A binder for this site on the bacterial large ribosomal subunit protein bL21 faces a problem of mixed chemistry. The surface is built from strands and loops in which hydrophobic side chains lie among basic residues, glycines and polar backbone. Covering the greasy parts releases water and is favorable, but any polar group buried along with them needs a new partner. The binder examined here is a nanobody. Every structure and every judgment about binding below comes from prediction, and none has been measured.

Target sequence: MYAVIRSGGKQYRVSEGDVLRVEKLPAEVGETVQFDDVLMVGSGSEVKIGTPHVEGGSVKAEVLEQDRHRKVEVTKFKRRQGYRRHHGHRQPYTQVKITGISAG

Starting nanobody: EVQLVESGGGLVQAGGSLRLFCAASGFISDAILEAWLRQAPGKRREWVALIFSDGETFYADSVKDRFTISRDNAKNTVSLQMNSLKPEDTAIYFCARISKSEGMLWGQGTQVTVSS

This is the structural model for those sequences.
Amino acid sequence: MYAVIRSGGKQYRVSEGDVLRVEKLPAEVGETVQFDDVLMVGSGSEVKIGTPHVEGGSVKAEVLEQDRHRKVEVTKFKRRQGYRRHHGHRQPYTQVKITGISAG
Amino acid sequence: EVQLVESGGGLVQAGGSLRLFCAASGFISDAILEAWLRQAPGKRREWVALIFSDGETFYADSVKDRFTISRDNAKNTVSLQMNSLKPEDTAIYFCARISKSEGMLWGQGTQVTVSS
């Protein structure tokens, strides 16, 4: 089974067993989280597409890692991080493993 | 703001063919999937075909082997080739897109009428 979920204002294609980074969630490593904002779910040729979300659809995941923000020393003369990360912004993330997908 | 616009609908005899197009009015580089859905009079909107950004395609059983979804990345368009059309294919056809940053977007729909 596969799905597209919305979390933290972003959308993700997921399948069972996938490991991915999502916008940071308020959860502890090892905790199971559930995504209820499911935009589509499919199993082979059976597909449900939401308007905007699939009624009763859900995705479960285990939190593997939380993004650890680097502490910025007040006495450092370093400027903002921008010039070392010139491609996009650094976003807080939670790494999860998809453990279950339900079409409702 | 990105908008989807369908075209290519019309009246066609049973057994005929049509090609629908879905164009985006703006640039979307982060698409997850594009899909076609349809809604017949008095019926709920139903899924027809989808294509993921990696090119993998899926079809509803009712249209399998008759319809083909395709993407033109250079033109940022998606098309639906519909062959061997039947009166039961009569519907308003909508394109949809899910992107990583924009979420779900819908077109306004284009009418397809298949006469016997």

Residues are numbered sequentially along each chain, not by an antibody scheme. In the starting model, the binder's CDR1 places I32 against target V4, Q11 and Y12, and L33 against target M40. In CDR2, L50, F52 and F58 form a nonpolar group, while D54 and E56 make salt bridges with target R13. CDR3 hydrogen-bonds to target Q11 and covers target L39, and framework residues L37, W47 and W106 meet the target between S45 and T51. Each mutant is made from, and compared with, the best design so far, called the incumbent.

## Mutant 1: L50P, F52S and I98G

With L50P and F52S in CDR2 and I98G in CDR3, the nanobody is far less likely to bind, by the model. The original leucine rests on target V47, the phenylalanine on target Y2 and R13, and the isoleucine on target V4, Q11, L39 and M40. The mutant cannot be placed reliably on the target. Lost hydrophobic surface and altered backbone flexibility are plausible causes, but no single replacement can be blamed. The starting design stays.

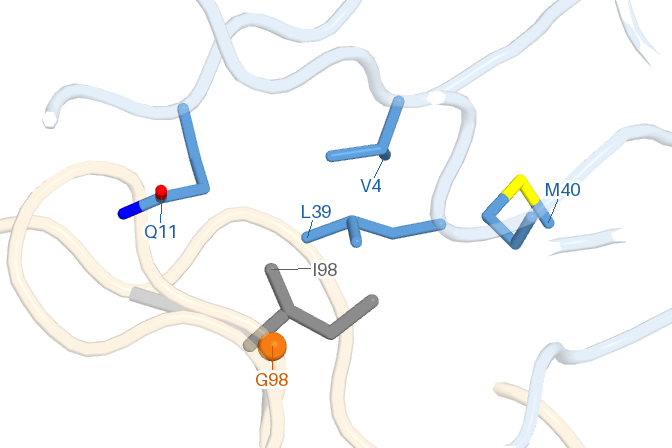
I98G, with the mutant laid onto the earlier pose, showing the old side chain in gray, the new residue in orange, and target V4, Q11, L39 and M40 in blue. Throughout, dashed lines are the polar contacts of just the one model drawn; the discussion ignores those that don't recur across predictions.

## Mutant 2: I32L

The CDR1 replacement I32L leaves the modelled likelihood of binding about the same. Leucine keeps the contacts with target Q11 and Y12 but no longer reaches V4. The position apparently tolerates a differently branched hydrocarbon of equal size. With nothing gained, the incumbent keeps I32.

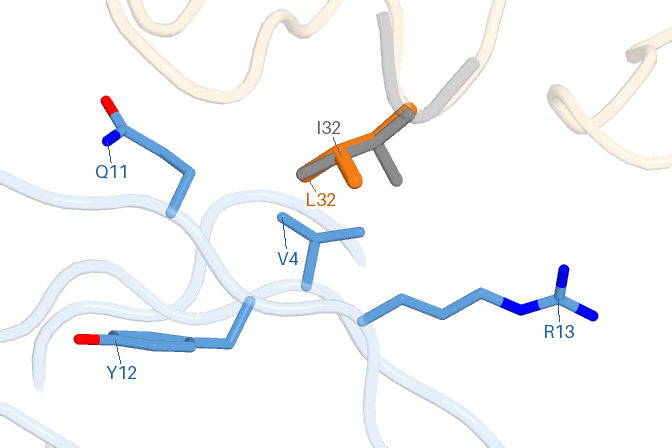
I32L beside target V4, Q11, Y12 and R13.

## Mutant 3: F58W

F58W, in CDR2, makes binding more likely according to the model. Phenylalanine touches target Y2 and G44; tryptophan retains these and extends to M40, G42, S43 and V47. Its larger ring probably suits the site because it can span both hydrophobic side chains and a loop whose glycines leave the backbone accessible. Nearby, binder I32 gains target R13, and binder F52 shifts from target Y2 to M40. This mutant becomes the incumbent.

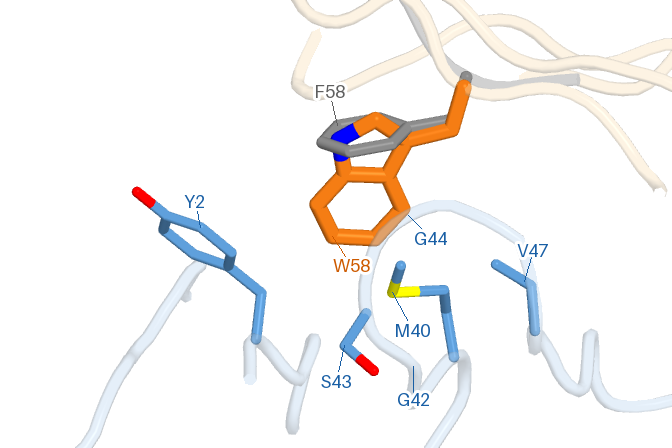
F58W among target Y2, M40, G42, S43, G44 and V47.

## Mutant 4: K100Y

The model finds the CDR3 mutant K100Y less likely to bind. Lysine forms a backbone-to-backbone hydrogen bond with target Q11. Tyrosine still has a backbone hydrogen bond to Q11, but loses that main-chain pairing and adds no packing. Binder I32 also leaves target Y12, and binder D54 loses its salt bridge to target R13. In this loop sequence, the ring seems to disturb the interface without compensation, and it is not kept.

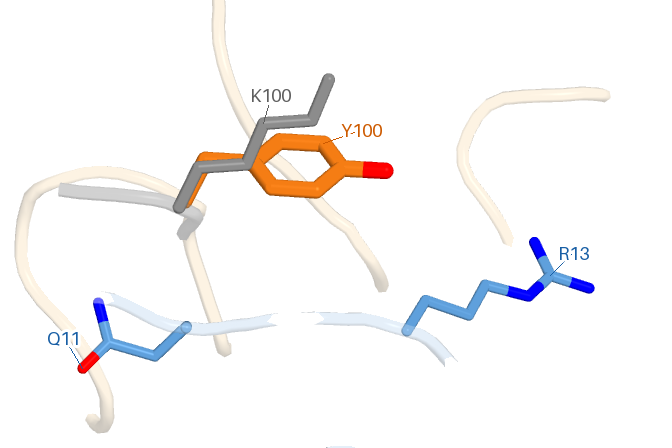
K100Y with target Q11 and R13.

## Mutant 5: I32L, S99K and M104V

Combining I32L in CDR1 with S99K and M104V in CDR3 sharply lowers the predicted chance of binding. Binder position 32 gives up target V4, Y12 and R13, retaining only Q11. K99, like the serine, merely grazes target Q11, while the shorter V104 holds target I49 but loses L39. Binder W47 also parts from target I49. Since I32L alone is neutral, the damage presumably involves the CDR3 replacements or the combination. The incumbent stands.

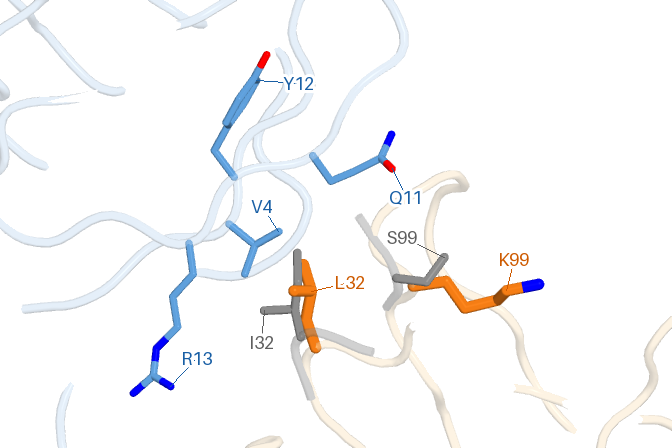
I32L and S99K near target V4, Q11, Y12 and R13.

## Mutant 6: K100Y, S101Y and E102S

The adjacent CDR3 replacements K100Y, S101Y and E102S give a design that is more likely to bind, by the model. Y100 now lies against target K10 and Y12, preserves the main-chain pairing with Q11 and adds further backbone hydrogen bonding to it. Y101 rests on target K10, whereas serine only brushed G9 and Q11. Position 102 remains at the margin of target Q11.

Aromatic rings pack well along a lysine's hydrocarbon stem, which may explain the gain. Because K100Y alone is unfavorable, its effect evidently depends on its neighbors, whose contributions are not separated here. All three replacements enter the incumbent.

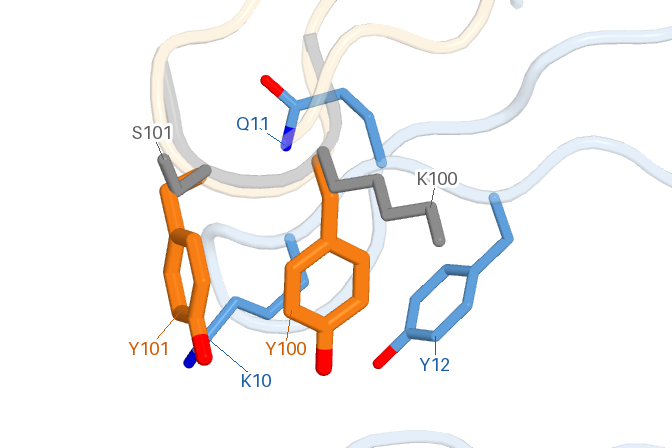
K100Y and S101Y alongside target K10, Q11 and Y12.

## Mutant 7: I32T

After I32T in CDR1, binding is predicted to be much less likely. Isoleucine contacts target V4, Q11 and R13, whereas the threonine mutant has no dependable pose. Threonine keeps the branched shape but is smaller and carries a hydroxyl. Given that leucine is tolerated, nonpolar bulk appears to matter more than branching. I32 is retained.

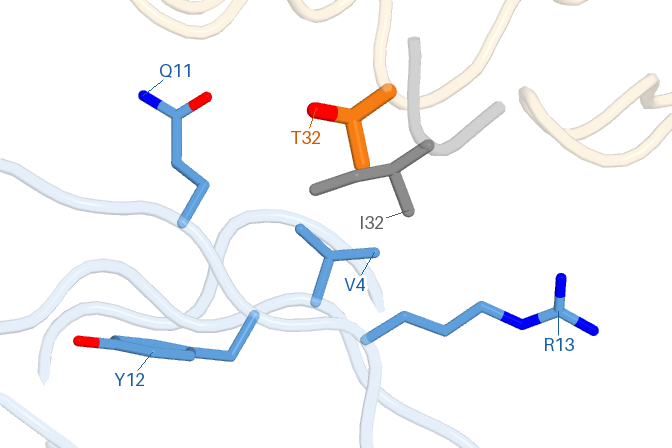
I32T with target V4, Q11, Y12 and R13.

## Mutant 8: L50F

L50F enlarges a CDR2 side chain, and the model rates the result far less likely to bind. Phenylalanine adds target M40 to leucine's contact with V47. Binder F52 also regains target Y2, and binder W58 hydrogen-bonds to the backbone of target S45. However, binder I32, L33 and W47 lose target V4, M40 and S45, respectively. The ring may be too large for its space, making local contacts while unseating its neighbors. The replacement is dropped.

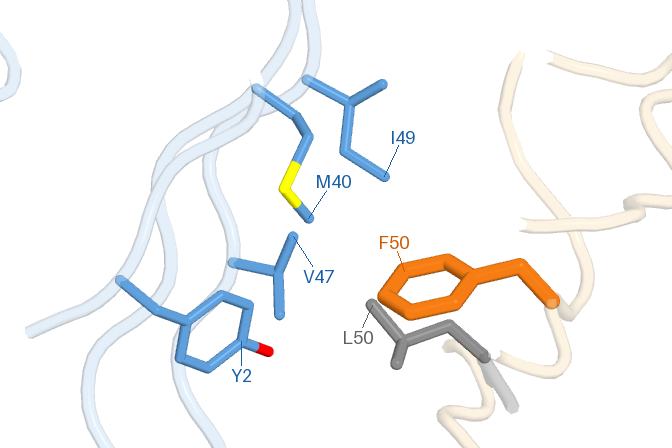
L50F near target Y2, M40, V47 and I49.

## Mutant 9: L50D

With L50D at the same position, the computed likelihood of binding falls steeply. Leucine sits against target V47, but no trustworthy arrangement emerges for the aspartate mutant. Burying a carboxylate beside valine would remove its water without supplying a partner. Together with the phenylalanine result, this suggests a need for a medium-sized hydrophobic residue, and L50 stays.

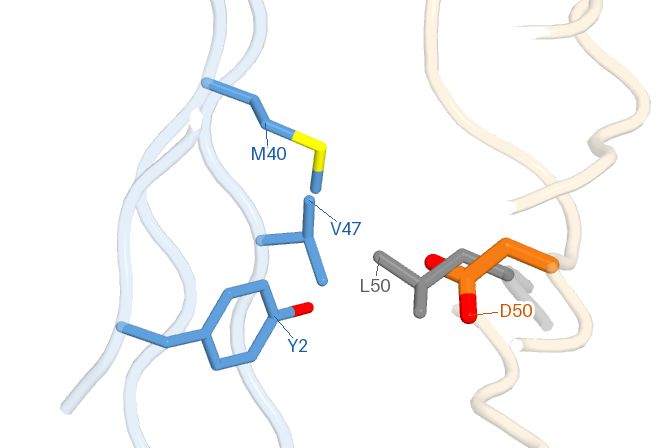
L50D near target Y2, M40 and V47.

## Mutant 10: Y100N

The CDR3 mutant Y100N is much less likely to bind in the model. Tyrosine's packing against target K10 and Y12 and its backbone hydrogen bonds with Q11 give way to glancing contact with K10 and Q11. Asparagine has the same backbone groups, so the ring probably helps hold this version of the loop where those bonds can form. The incumbent keeps Y100.

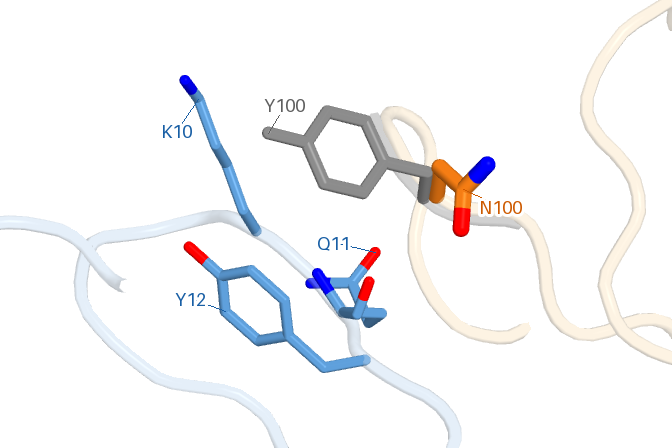
Y100N beside target K10, Q11 and Y12.

## Mutant 11: W58Q

W58Q in CDR2 reduces the predicted likelihood of binding. Glutamine touches and hydrogen-bonds to target Y2, but abandons tryptophan's coverage of M40, G42, S43, G44 and V47. Binder F52 moves from target M40 to Y2, and binder D54 loses its salt bridge with target R13. In return, binder I98 gains target M40 and binder W47 bonds to the backbone of target V47. These gains seem insufficient to replace a broad aromatic face, and W58 remains.

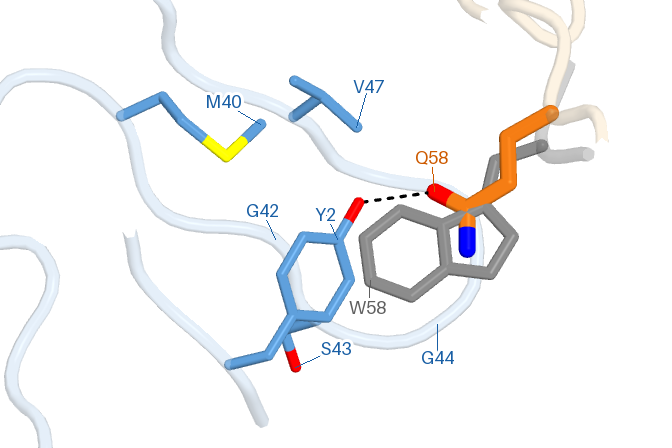
W58Q among target Y2, M40, G42, S43, G44 and V47.

## Mutant 12: S102D

By the model, the CDR3 mutant S102D is about as likely to bind as the incumbent. Both residues only skim target Q11, although binder M104 picks up target I49. Position 102 is probably exposed enough for a charge to stay hydrated. The replacement is not adopted.

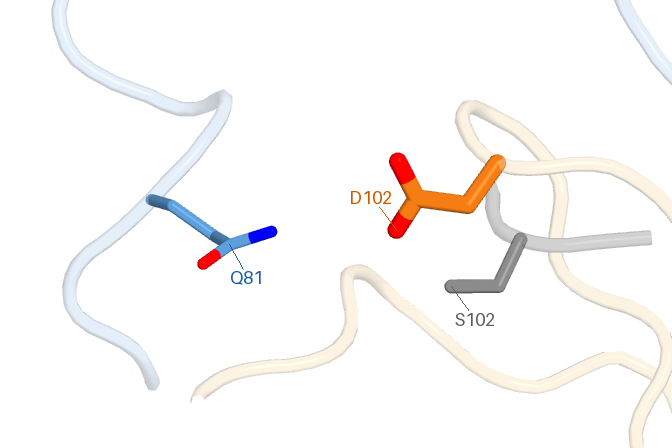
S102D with target Q81.

## Mutant 13: S99I

Binding becomes less likely, in the model, with S99I in CDR3. Serine scarcely meets target Q11, while isoleucine makes a backbone hydrogen bond to it, so the contacts do not explain the decline. A larger nonpolar side chain with nothing to pack against may be a burden on the loop. S99 stays.

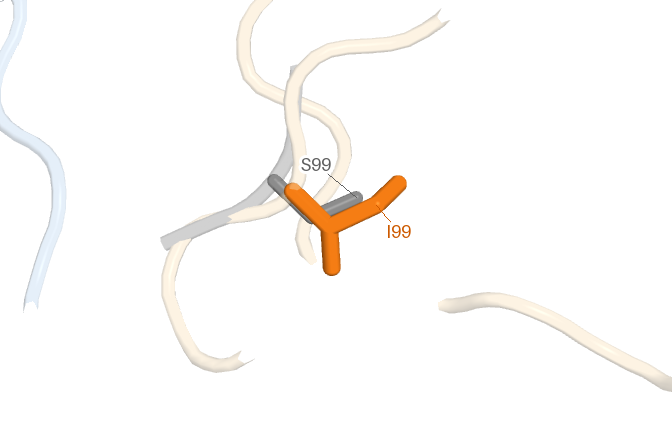
S99I, with no target residue close enough to draw.

## Mutant 14: S99T

S99T has little effect on the modelled chance of binding. Threonine, like serine, makes only marginal contact with target Q11, and binder M104 exchanges target G50 for I49. Set beside isoleucine, this suggests that small polar residues suit position 99. The incumbent is unchanged.

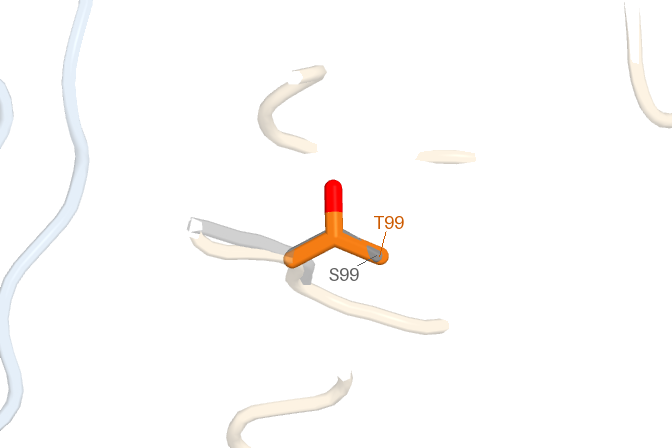
S99T, with no target residue near enough to appear.

## Mutant 15: L33V, Y59K and I98L

A mutant carrying L33V in CDR1, Y59K in CDR2 and I98L in CDR3 is predicted to be far less likely to bind. The shorter V33 nearly loses target M40, and L98 keeps target V4 and L39 but not Q11. Position 59 stays peripheral, near target S45. Binder W47 and W58 lose target I49 and M40, respectively, and the salt bridge from binder E56 to target R13 disappears. Small packing defects may add up, though their individual shares are unknown. None of the replacements is kept.

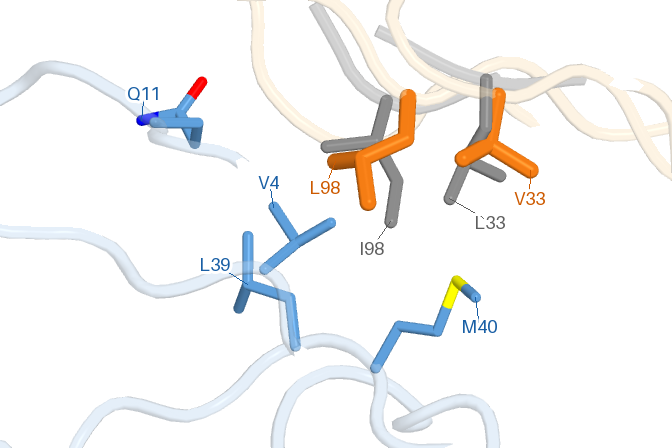
I98L and L33V with target V4, Q11, L39 and M40.

## Mutant 16: F52Y

F52Y adds a hydroxyl in CDR2 and makes binding far less likely, by the model. Phenylalanine lies against target R13 and M40, but the mutant's placement is too uncertain to assign contacts. One possibility is that the hydroxyl at the ring's tip points where it has neither room nor a hydrogen-bonding partner. The replacement is discarded.

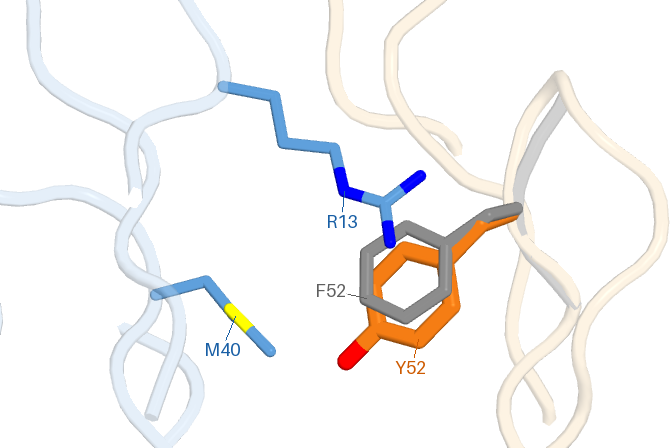
F52Y, with the mutant laid onto the earlier pose, beside target R13 and M40.

## Mutant 17: F52W

With F52W, the model judges the nanobody more likely to bind. Tryptophan keeps target R13 and M40 and also reaches Y2 and V4. Its flat ring system appears to cover more of the nonpolar surface while staying against the arginine, a common partner for aromatic rings. Tyrosine's difficulty is therefore more plausibly its hydroxyl than its overall size. This mutant becomes the incumbent.

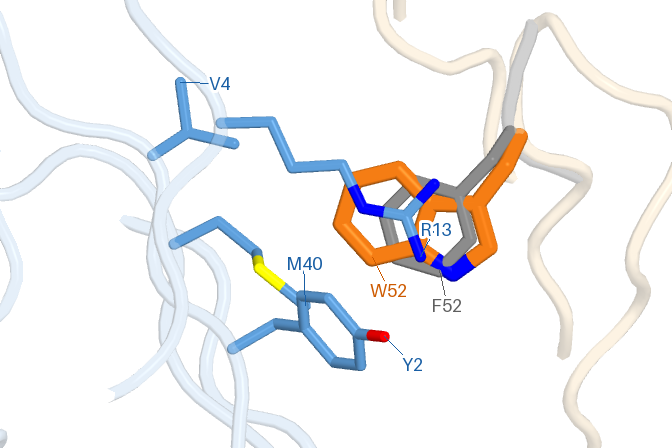
F52W among target Y2, V4, R13 and M40.

## Mutant 18: Y59F

Y59F in CDR2 makes binding neither clearly more nor less likely in the model. Either ring only brushes target G44 and S45, so the hydroxyl seems to contribute little. The incumbent keeps Y59.

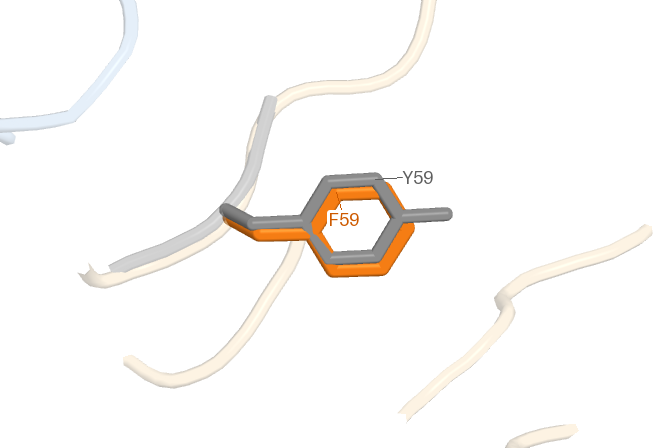
Y59F, with no target residue close enough to be shown.

## The resulting design

The best design overall is mutant 17, which carries F52W, F58W, K100Y, S101Y and E102S. By the model, it is far more likely to bind than the starting nanobody, and its interface is predicted with confidence.

Final nanobody: EVQLVESGGGLVQAGGSLRLFCAASGFISDAILEAWLRQAPGKRREWVALIWSDGETWYADSVKDRFTISRDNAKNTVSLQMNSLKPEDTAIYFCARISYYSGMLWGQGTQVTVSS

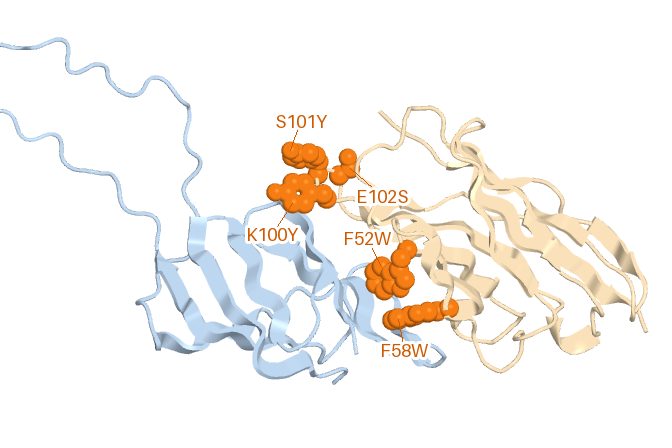
The whole final complex, with the target in pale blue, the binder in pale orange and the side chains that differ from the start as orange spheres.

## What the target asks of a binder

The predictions favor broad aromatic faces at binder positions 52 and 58, where tryptophans share target Y2 and M40 and extend toward R13 and the glycine-rich turn, respectively. Around them, they favor medium-sized aliphatic residues: isoleucine or leucine at 32, and leucine at 50 against target V47. Binder L33, I98 and M104 complete this packing, although they are changed only in combinations. The salt bridges from binder D54 and E56 to target R13, and the framework contacts around target I49, are present in the final model but never directly tested.

In CDR3, the favored arrangement is backbone pairing with target Q11, with binder Y100 and Y101 against target K10, introduced together with S102. Position 99 does best small and polar, while 59 and 102 tolerate the modest single changes tried. The predictions argue against small or non-aromatic polar residues at 32, 50, 58 and, in the final loop, 100. They also disfavor phenylalanine at 50 and tyrosine at 52. Added bulk appears to help where it covers more of the target while leaving the neighboring contacts largely in place.